A nanobody against a spore coat protein

The target was a spore coat protein from the Terrabacteria group, possibly a single domain of it. All structures and binding outcomes described here were predicted rather than measured.

Target sequence: MCEKSNNTNECSCLHDLLKEIIRLQKQDNSCCNEDGCDKPYLGPTPSLVCYNTRPLNFYNCQTGALWSIEYTYNGNTSTSTVFRCENLDDCCCTCRILIDNGNNDYTATNQFFTINLNCVSAIKCQPDAYVEIC

Starting nanobody: QGQLVESGGGLVQPGGSLRLSCADAGSSGFTRAAGWYRQAPGKERELVARINAVGLLNYADFVKGRFTISRDNAKSTLYLQMNSLKPEDTAMYYCAKLIYDEDGDPYDYWGQGTRVTVSA

Modelled complex:
């Protein structure tokens, strides 16, 4: 899976994984534009299952613990362990904090953090979900 | 954003049915995430059912197939059909919709609630 070489960054397999996830999340998705004359299909609306996000958990390389990040919502401080990777530059992944509403339902925040993949021991992929991104 | 107005609550016997409605006249309606919550006296407000922009549903475990959330975009109305009602369903029921502020941050916009009482 991952190969190591002298003086190389050990994040290469996580980088390749996240690059593919970001690509899949950015695919054009007509689910958001279904009700106008520009509807991309004829006849009855197809399945309402529409996914644009692979929510992720990250595990800390030093402690093995799940990364937990504070966010604010309705004036209150909460924490989340579930994120949407938005941008990747080398081993730096900029992630959007998601609010986990249970049952594979999430609310996107407009709050972000950047994680150093060299400090990540594991990434867990949650089931694909639809998250409304403004 | 105008006021959300719930209706359809009332007194019903166990095993009965009610249909709650939430109107968002003069606003964008319920094209984004929206849902029903309830609060019994002395308890925290809890999710009952939520529907997202693409129609995916999230029901609380206690619903057990008894309630159905739906919406009518033409009428800007959100519904909760409640069947097989039990005394423990007695609560104030609130509708809420997801909206975003000028900074793009999400928050819930709430109605004033409608009372449901289930008693013999």
């Amino acid at each position: 899976m991952c190969e190591k070489s002298n003086n190389t960054n050990e994040c290469s397999c996580l980088h390749d994984l996240l690059k593919e996830i970001i690509r899949l999340q950015k695919q054009d998705n007509s689910c958001c534009n279904e009700d106008g004359c520009d509807k991309p299909y004829l006849g009855p609306t197809p399945s309402l299952v529409c996914y644009n996000t692979r929510p992720l958990n990250f595990y800390n390389c030093q402690t093995g613990a799940l990364w937990s990040i504070e966010y604010t919502y309705n004036g209150n401080t909460s924490t989340s362990t579930v994120f949407r990777c938005e941008n990747l530059d080398d081993c730096c992944c900029t992630c959007r904090i998601l609010i986990d509403n249970g049952n594979n339902d999430y609310t996107a925040t407009n709050q972000f953090f950047t994680i150093n993949l060299n400090c990540v021991s594991a990434i867990k992929c949650q089931p694909d979900a639809y998250v409304e991104i403004c | 954003q105008g006021q959300l107005v719930e209706s359809g609550g009332g007194l019903v016997q166990p095993g009965g049915s009610l249909r709650l409605s939430c109107a968002d006249a003069g606003s964008s309606g319920f094209t984004r995430a929206a849902g029903w919550y309830r609060q019994a006296p002395g308890k925290e407000r809890e999710l009952v059912a939520r529907i997202n922009a693409v129609g995916l549903l999230n029901y609380a475990d206690f619903v057990k197939g008894r309630f159905t959330i739906s919406r009518d975009n033409a009428k800007s109305t959100l519904y909760l059909q409640m069947n097989s009602l039990k005394p423990e369903d007695t609560a104030m029921y609130y509708c809420a919709k997801l909206i975003y502020d000028e900074d793009g941050d999400p928050y819930d916009y709430w109605g004033q609630g409608t009372r449901v009482t289930v008693s013999a």

Numbering is sequential along each chain, not by an antibody scheme.

The starting binder used all three CDR loops. In CDR1, R32 formed a salt bridge with target E132. In CDR2, R50 paired with target D105 and hydrogen-bonded to T107, V54 rested on target Y130, and N58 bonded to target N103 and the N101 backbone. In CDR3, L98 lay against target T107, Y100 against target C134, and P106 across target Y73, T107 and T109. The binder's D103 backbone hydrogen-bonded to target N110, and its D108 side chain to target Y73.

1. D105N, in the binder's CDR3, was expected to strengthen the complex. The aspartate had only grazed target N110, whereas the asparagine hydrogen-bonded to target Q111, perhaps because an amide can donate as well as accept. Binder Y100 also gained a bond to the target's A108 backbone, while target N74 gained a backbone bond with binder P106 and packing from binder Y107. This mutant became the incumbent, the best design so far and the basis for further substitutions.

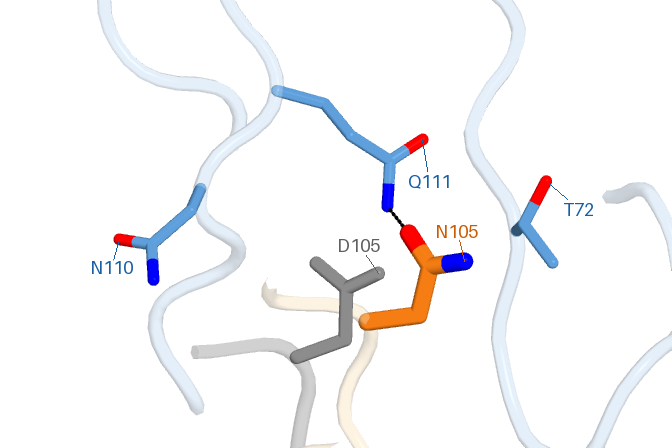
D105N beside target T72, N110 and Q111, with the old side chain gray, the new one orange and target residues blue. These views use one predicted model apiece and draw its polar contacts as dashes; only those that persist from model to model count as bonds in the text.

2. The binder was changed by R50I/P106A, and severe impairment of binding was predicted. No reliable pose emerged. Isoleucine could not reproduce the arginine's salt bridge to target D105 or hydrogen bond to T107, and alanine lacked the rigid ring that had covered target Y73, T107 and T109. Either loss might have been responsible.

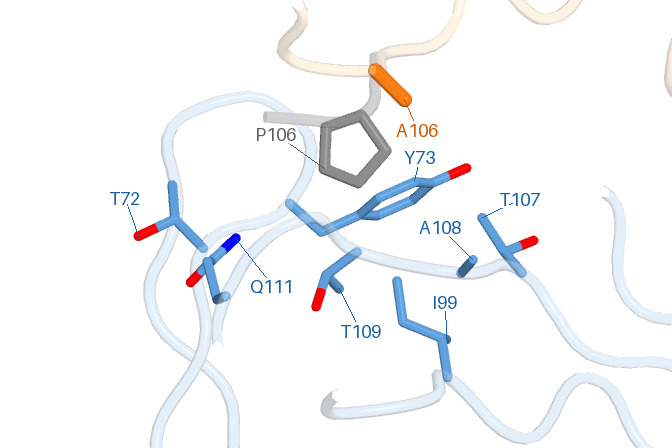
P106A laid onto the incumbent's pose, among target residues including Y73, T107 and T109.

3. Carrying Y100E/D108Y in CDR3, the modelled complex appeared far less stable than the incumbent. Binder Y100 had bonded to the target's A108 backbone, and binder D108 to target Y73 and N74. With a ring exchanged for a charge at one position and the reverse at the other, the binder could not be placed with confidence. The two effects were inseparable.

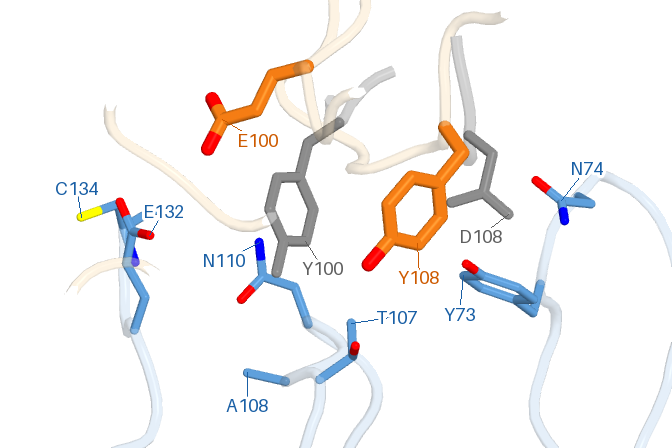
Y100E/D108Y laid onto the incumbent's pose, near target Y73, N74, A108 and C134.

4. A53P/Y100N was expected to weaken the complex. In CDR2, A53 had lightly touched target Y130 and E132, but the mutant sat differently, with P53 against target I99. Binder N100 merely brushed target L66, and the tyrosine's bond to target A108 was gone. A constrained CDR2 backbone or the missing aromatic ring could have disfavored the original pose.

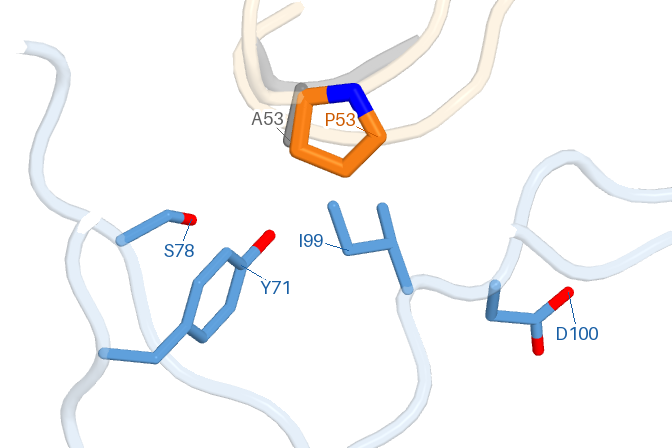
A53P with the old binder laid onto the new pose, near target Y71, S78, I99 and D100.

5. With D108F in the binder, essentially no net effect on binding was predicted. Phenylalanine gave up the hydrogen bonds to target Y73 and N74 and only skimmed Y73. The contacts that binder Y100, P106 and Y107 had gained in mutant 1 also disappeared. New bonds, from binder N58 to target D105 and from binder N105 to the target's N110 backbone, may have compensated. D108 was retained.

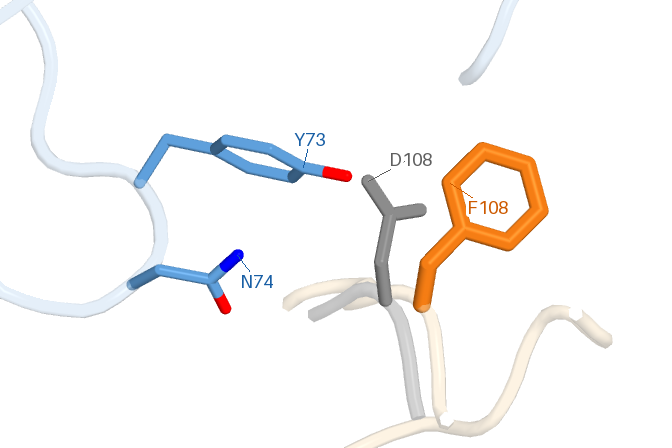
D108F beside target Y73 and N74.

6. Carrying I99E/E102D in CDR3, the modelled complex appeared much less stable than the incumbent. Neither original residue had a persistent contact with the target, yet the mutant had no dependable pose, so direct contacts did not explain the result. Replacing a hydrophobic side chain with a charge, or shortening an acidic one, may have altered the loop's shape.

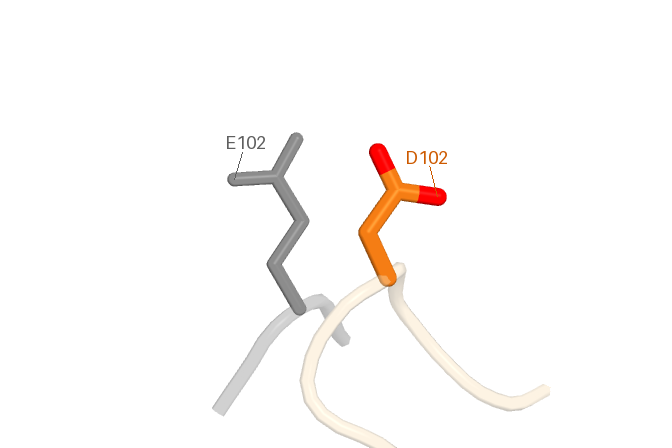
E102D laid onto the incumbent's pose, with no target residue close enough to draw.

7. N105F in the binder was expected to weaken the complex greatly. Phenylalanine could not supply the asparagine's hydrogen bond to target Q111, and no convincing pose was found. A bulky, nonpolar ring was plausibly a poor match for this polar patch.

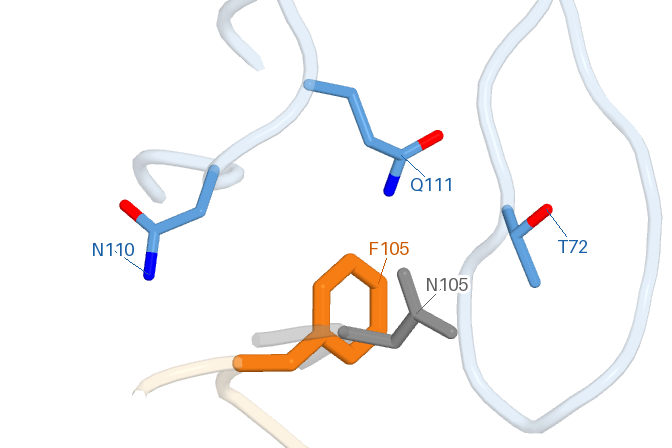
N105F laid onto the incumbent's pose, beside target T72, N110 and Q111.

8. The binder was changed by Y107P, and predicted binding fell sharply. This CDR3 tyrosine had leaned on target N74, and with proline the binder's placement became uncertain. Proline removed the aromatic surface and restricted the backbone immediately after binder P106, either of which could have disturbed the stretch running along target Y73 and N74.

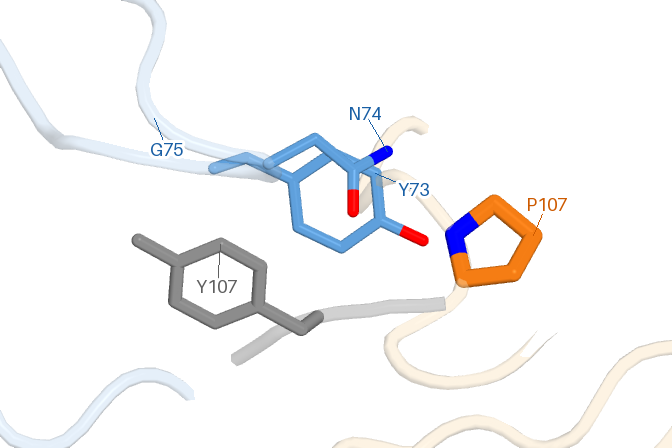
Y107P laid onto the incumbent's pose, beside target Y73, N74 and G75.

9. With the binder carrying N105S, the modelled complex appeared far less stable than the incumbent. No trustworthy pose remained. Serine, though polar, may have been too short to reach target Q111. The starting aspartate had supported a pose without that bond, however, which suggested that the size and shape shared by aspartate and asparagine also mattered.

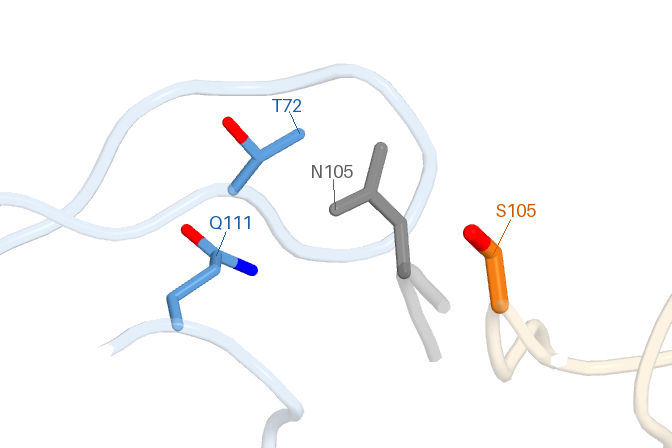
N105S laid onto the incumbent's pose, beside target T72 and Q111.

10. I99L/D103Q, in CDR3, was expected to strengthen the complex. Neither position had a lasting target contact in the incumbent. Afterward L99 still had none and Q103 only brushed target N110, although binder N58 gained a hydrogen bond to target D105. Altered branching or the removal of a negative charge may have helped indirectly, but neither substitution could be credited alone. Both joined D105N in the new incumbent.

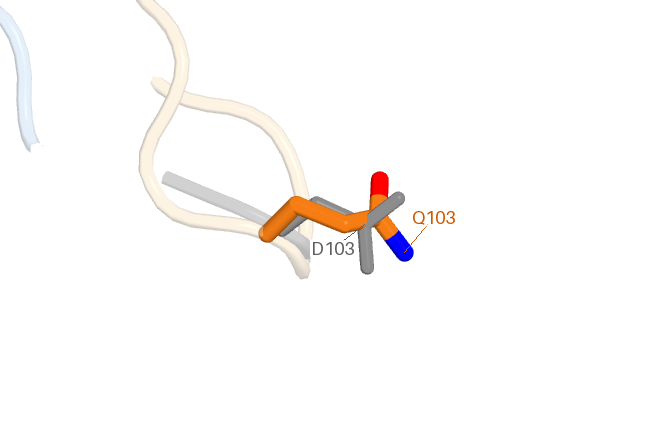
D103Q, with no target residue close enough to draw.

11. The binder was changed by D108I, and the predicted consequence was impaired binding. Aspartate had both packed against and hydrogen-bonded to target Y73 and N74, whereas nonpolar isoleucine scarcely met them. Binder N105 gained contacts with target N110, and binder P106 with target A108, but these apparently fell short of compensating. The contacts did not show why phenylalanine had been better tolerated.

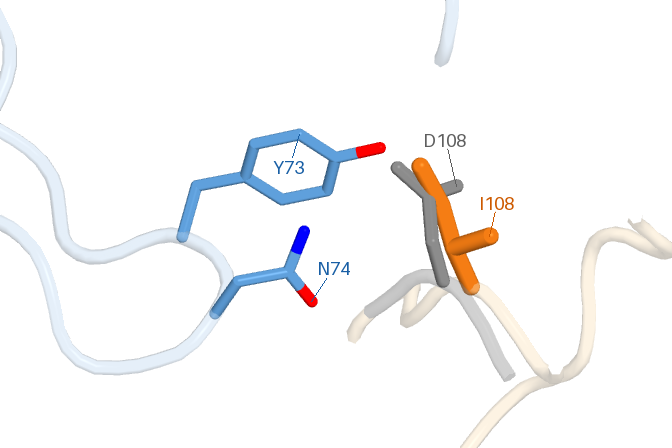
D108I beside target Y73 and N74.

12. Carrying Q103Y in CDR3, the modelled complex appeared about as stable as the incumbent. Glutamine had made glancing contact with target N110, and tyrosine bonded to it through the binder's backbone. Such a bond needs no particular side chain, so the ring seemed to add little. Q103 stayed.

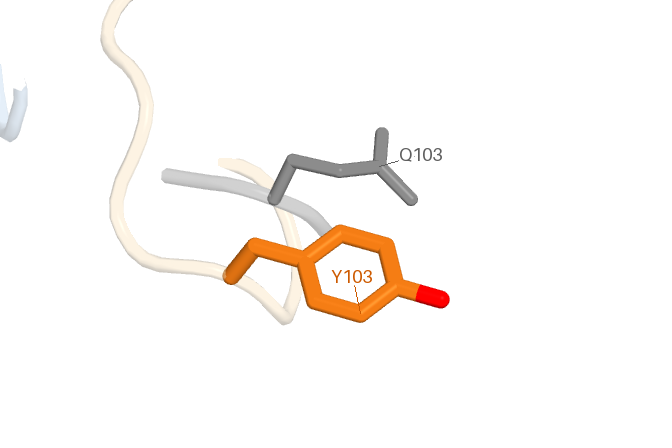
Q103Y, with no target residue near enough to show.

13. L56K, in CDR2, was expected to strengthen the complex. Leucine had made no sustained target contact, and lysine just reached target N103 and N104. A flexible, positive side chain may have suited this polar loop and the nearby acidic D105 of the target, although no salt bridge was seen. The substitution was carried into the incumbent.

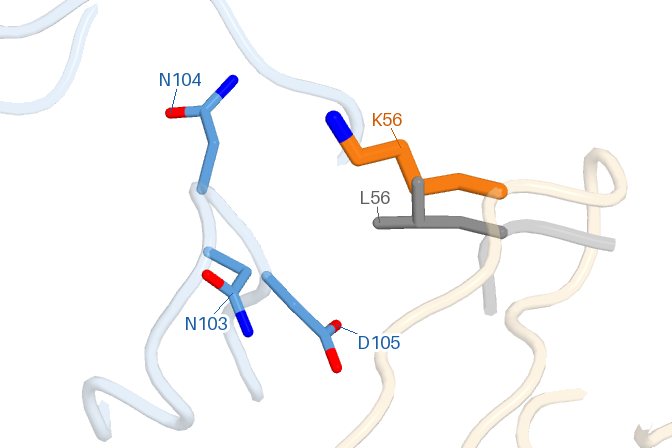
L56K beside target N103, N104 and D105.

14. With R32F in CDR1, a large loss of binding was predicted. Arginine had lain against target E132 and formed a salt bridge with it. Phenylalanine offered that carboxylate neither a positive charge nor a hydrogen-bond donor, and the mutant lacked a credible pose, suggesting that the ion pair served as an anchor.

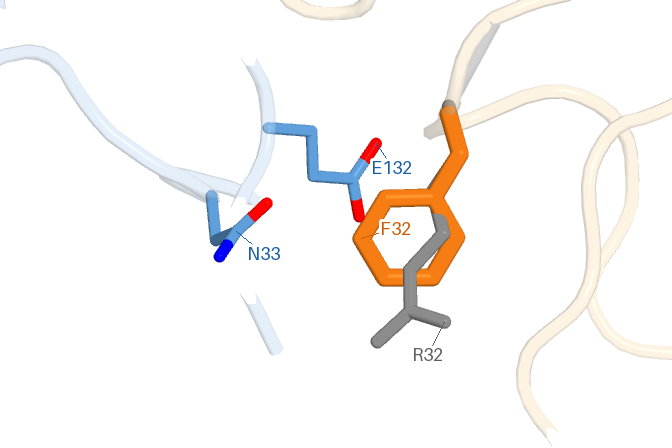
R32F laid onto the incumbent's pose, beside target N33 and E132.

15. With the binder carrying D108G, the modelled complex appeared far less stable than the incumbent. Glycine kept the backbone bond to target N74 but lost the side-chain bonding and packing at Y73 and N74. Binder N58 also lost its bond to target D105. New contacts, of binder N105 with target N110 and binder P106 with target A108, did not rescue it. Since phenylalanine and isoleucine had cost less, lost bulk or added flexibility probably mattered beyond the hydrogen bonds.

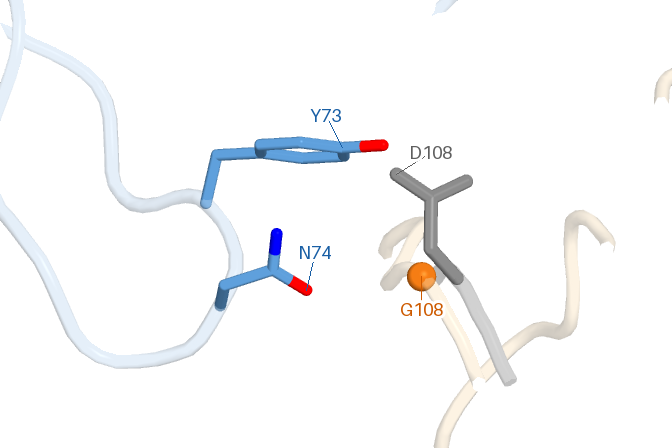
D108G beside target Y73 and N74.

The best design overall was mutant 13, carrying L56K/I99L/D103Q/D105N. It was predicted to bind far better than the starting design, and its interface was modelled with moderate confidence.

Final sequence: QGQLVESGGGLVQPGGSLRLSCADAGSSGFTRAAGWYRQAPGKERELVARINAVGKLNYADFVKGRFTISRDNAKSTLYLQMNSLKPEDTAMYYCAKLLYDEQGNPYDYWGQGTRVTVSA

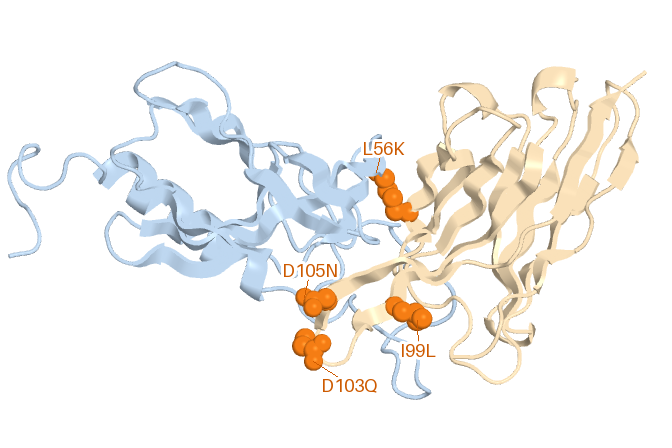
The final complex, with the target pale blue, the binder pale orange and the side chains of L56K/I99L/D103Q/D105N as orange spheres.

The predictions favored a binder that met the target's acids with arginines: R32 at target E132 and, on less direct evidence, R50 at target D105. Binder N58 and the Y59 backbone supplied hydrogen bonds around target N103. Hydrophobic packing came from binder V54 on target C50 and Y130, L98 on target T107, Y100 on target C134, and P106 on target Y73 and T109, though none of these was tested alone.

In CDR3, the predictions favored aspartate at 108 to engage target Y73 and N74, with phenylalanine tolerated, and tyrosine at 107. Asparagine was preferred at 105, although neither its bond to target Q111 nor the packing of Y107 was among the final model's main contacts. At the margins, the binder benefited from lysine at 56 and from L99 together with Q103, where tyrosine served about equally well. The binder substitutions to avoid were R32F, N105F, N105S, Y107P, D108G and, less severely, D108I. The pairs R50I/P106A, Y100E/D108Y, A53P/Y100N and I99E/E102D were also disfavored, the last a warning that loop residues without target contacts were not necessarily free to change.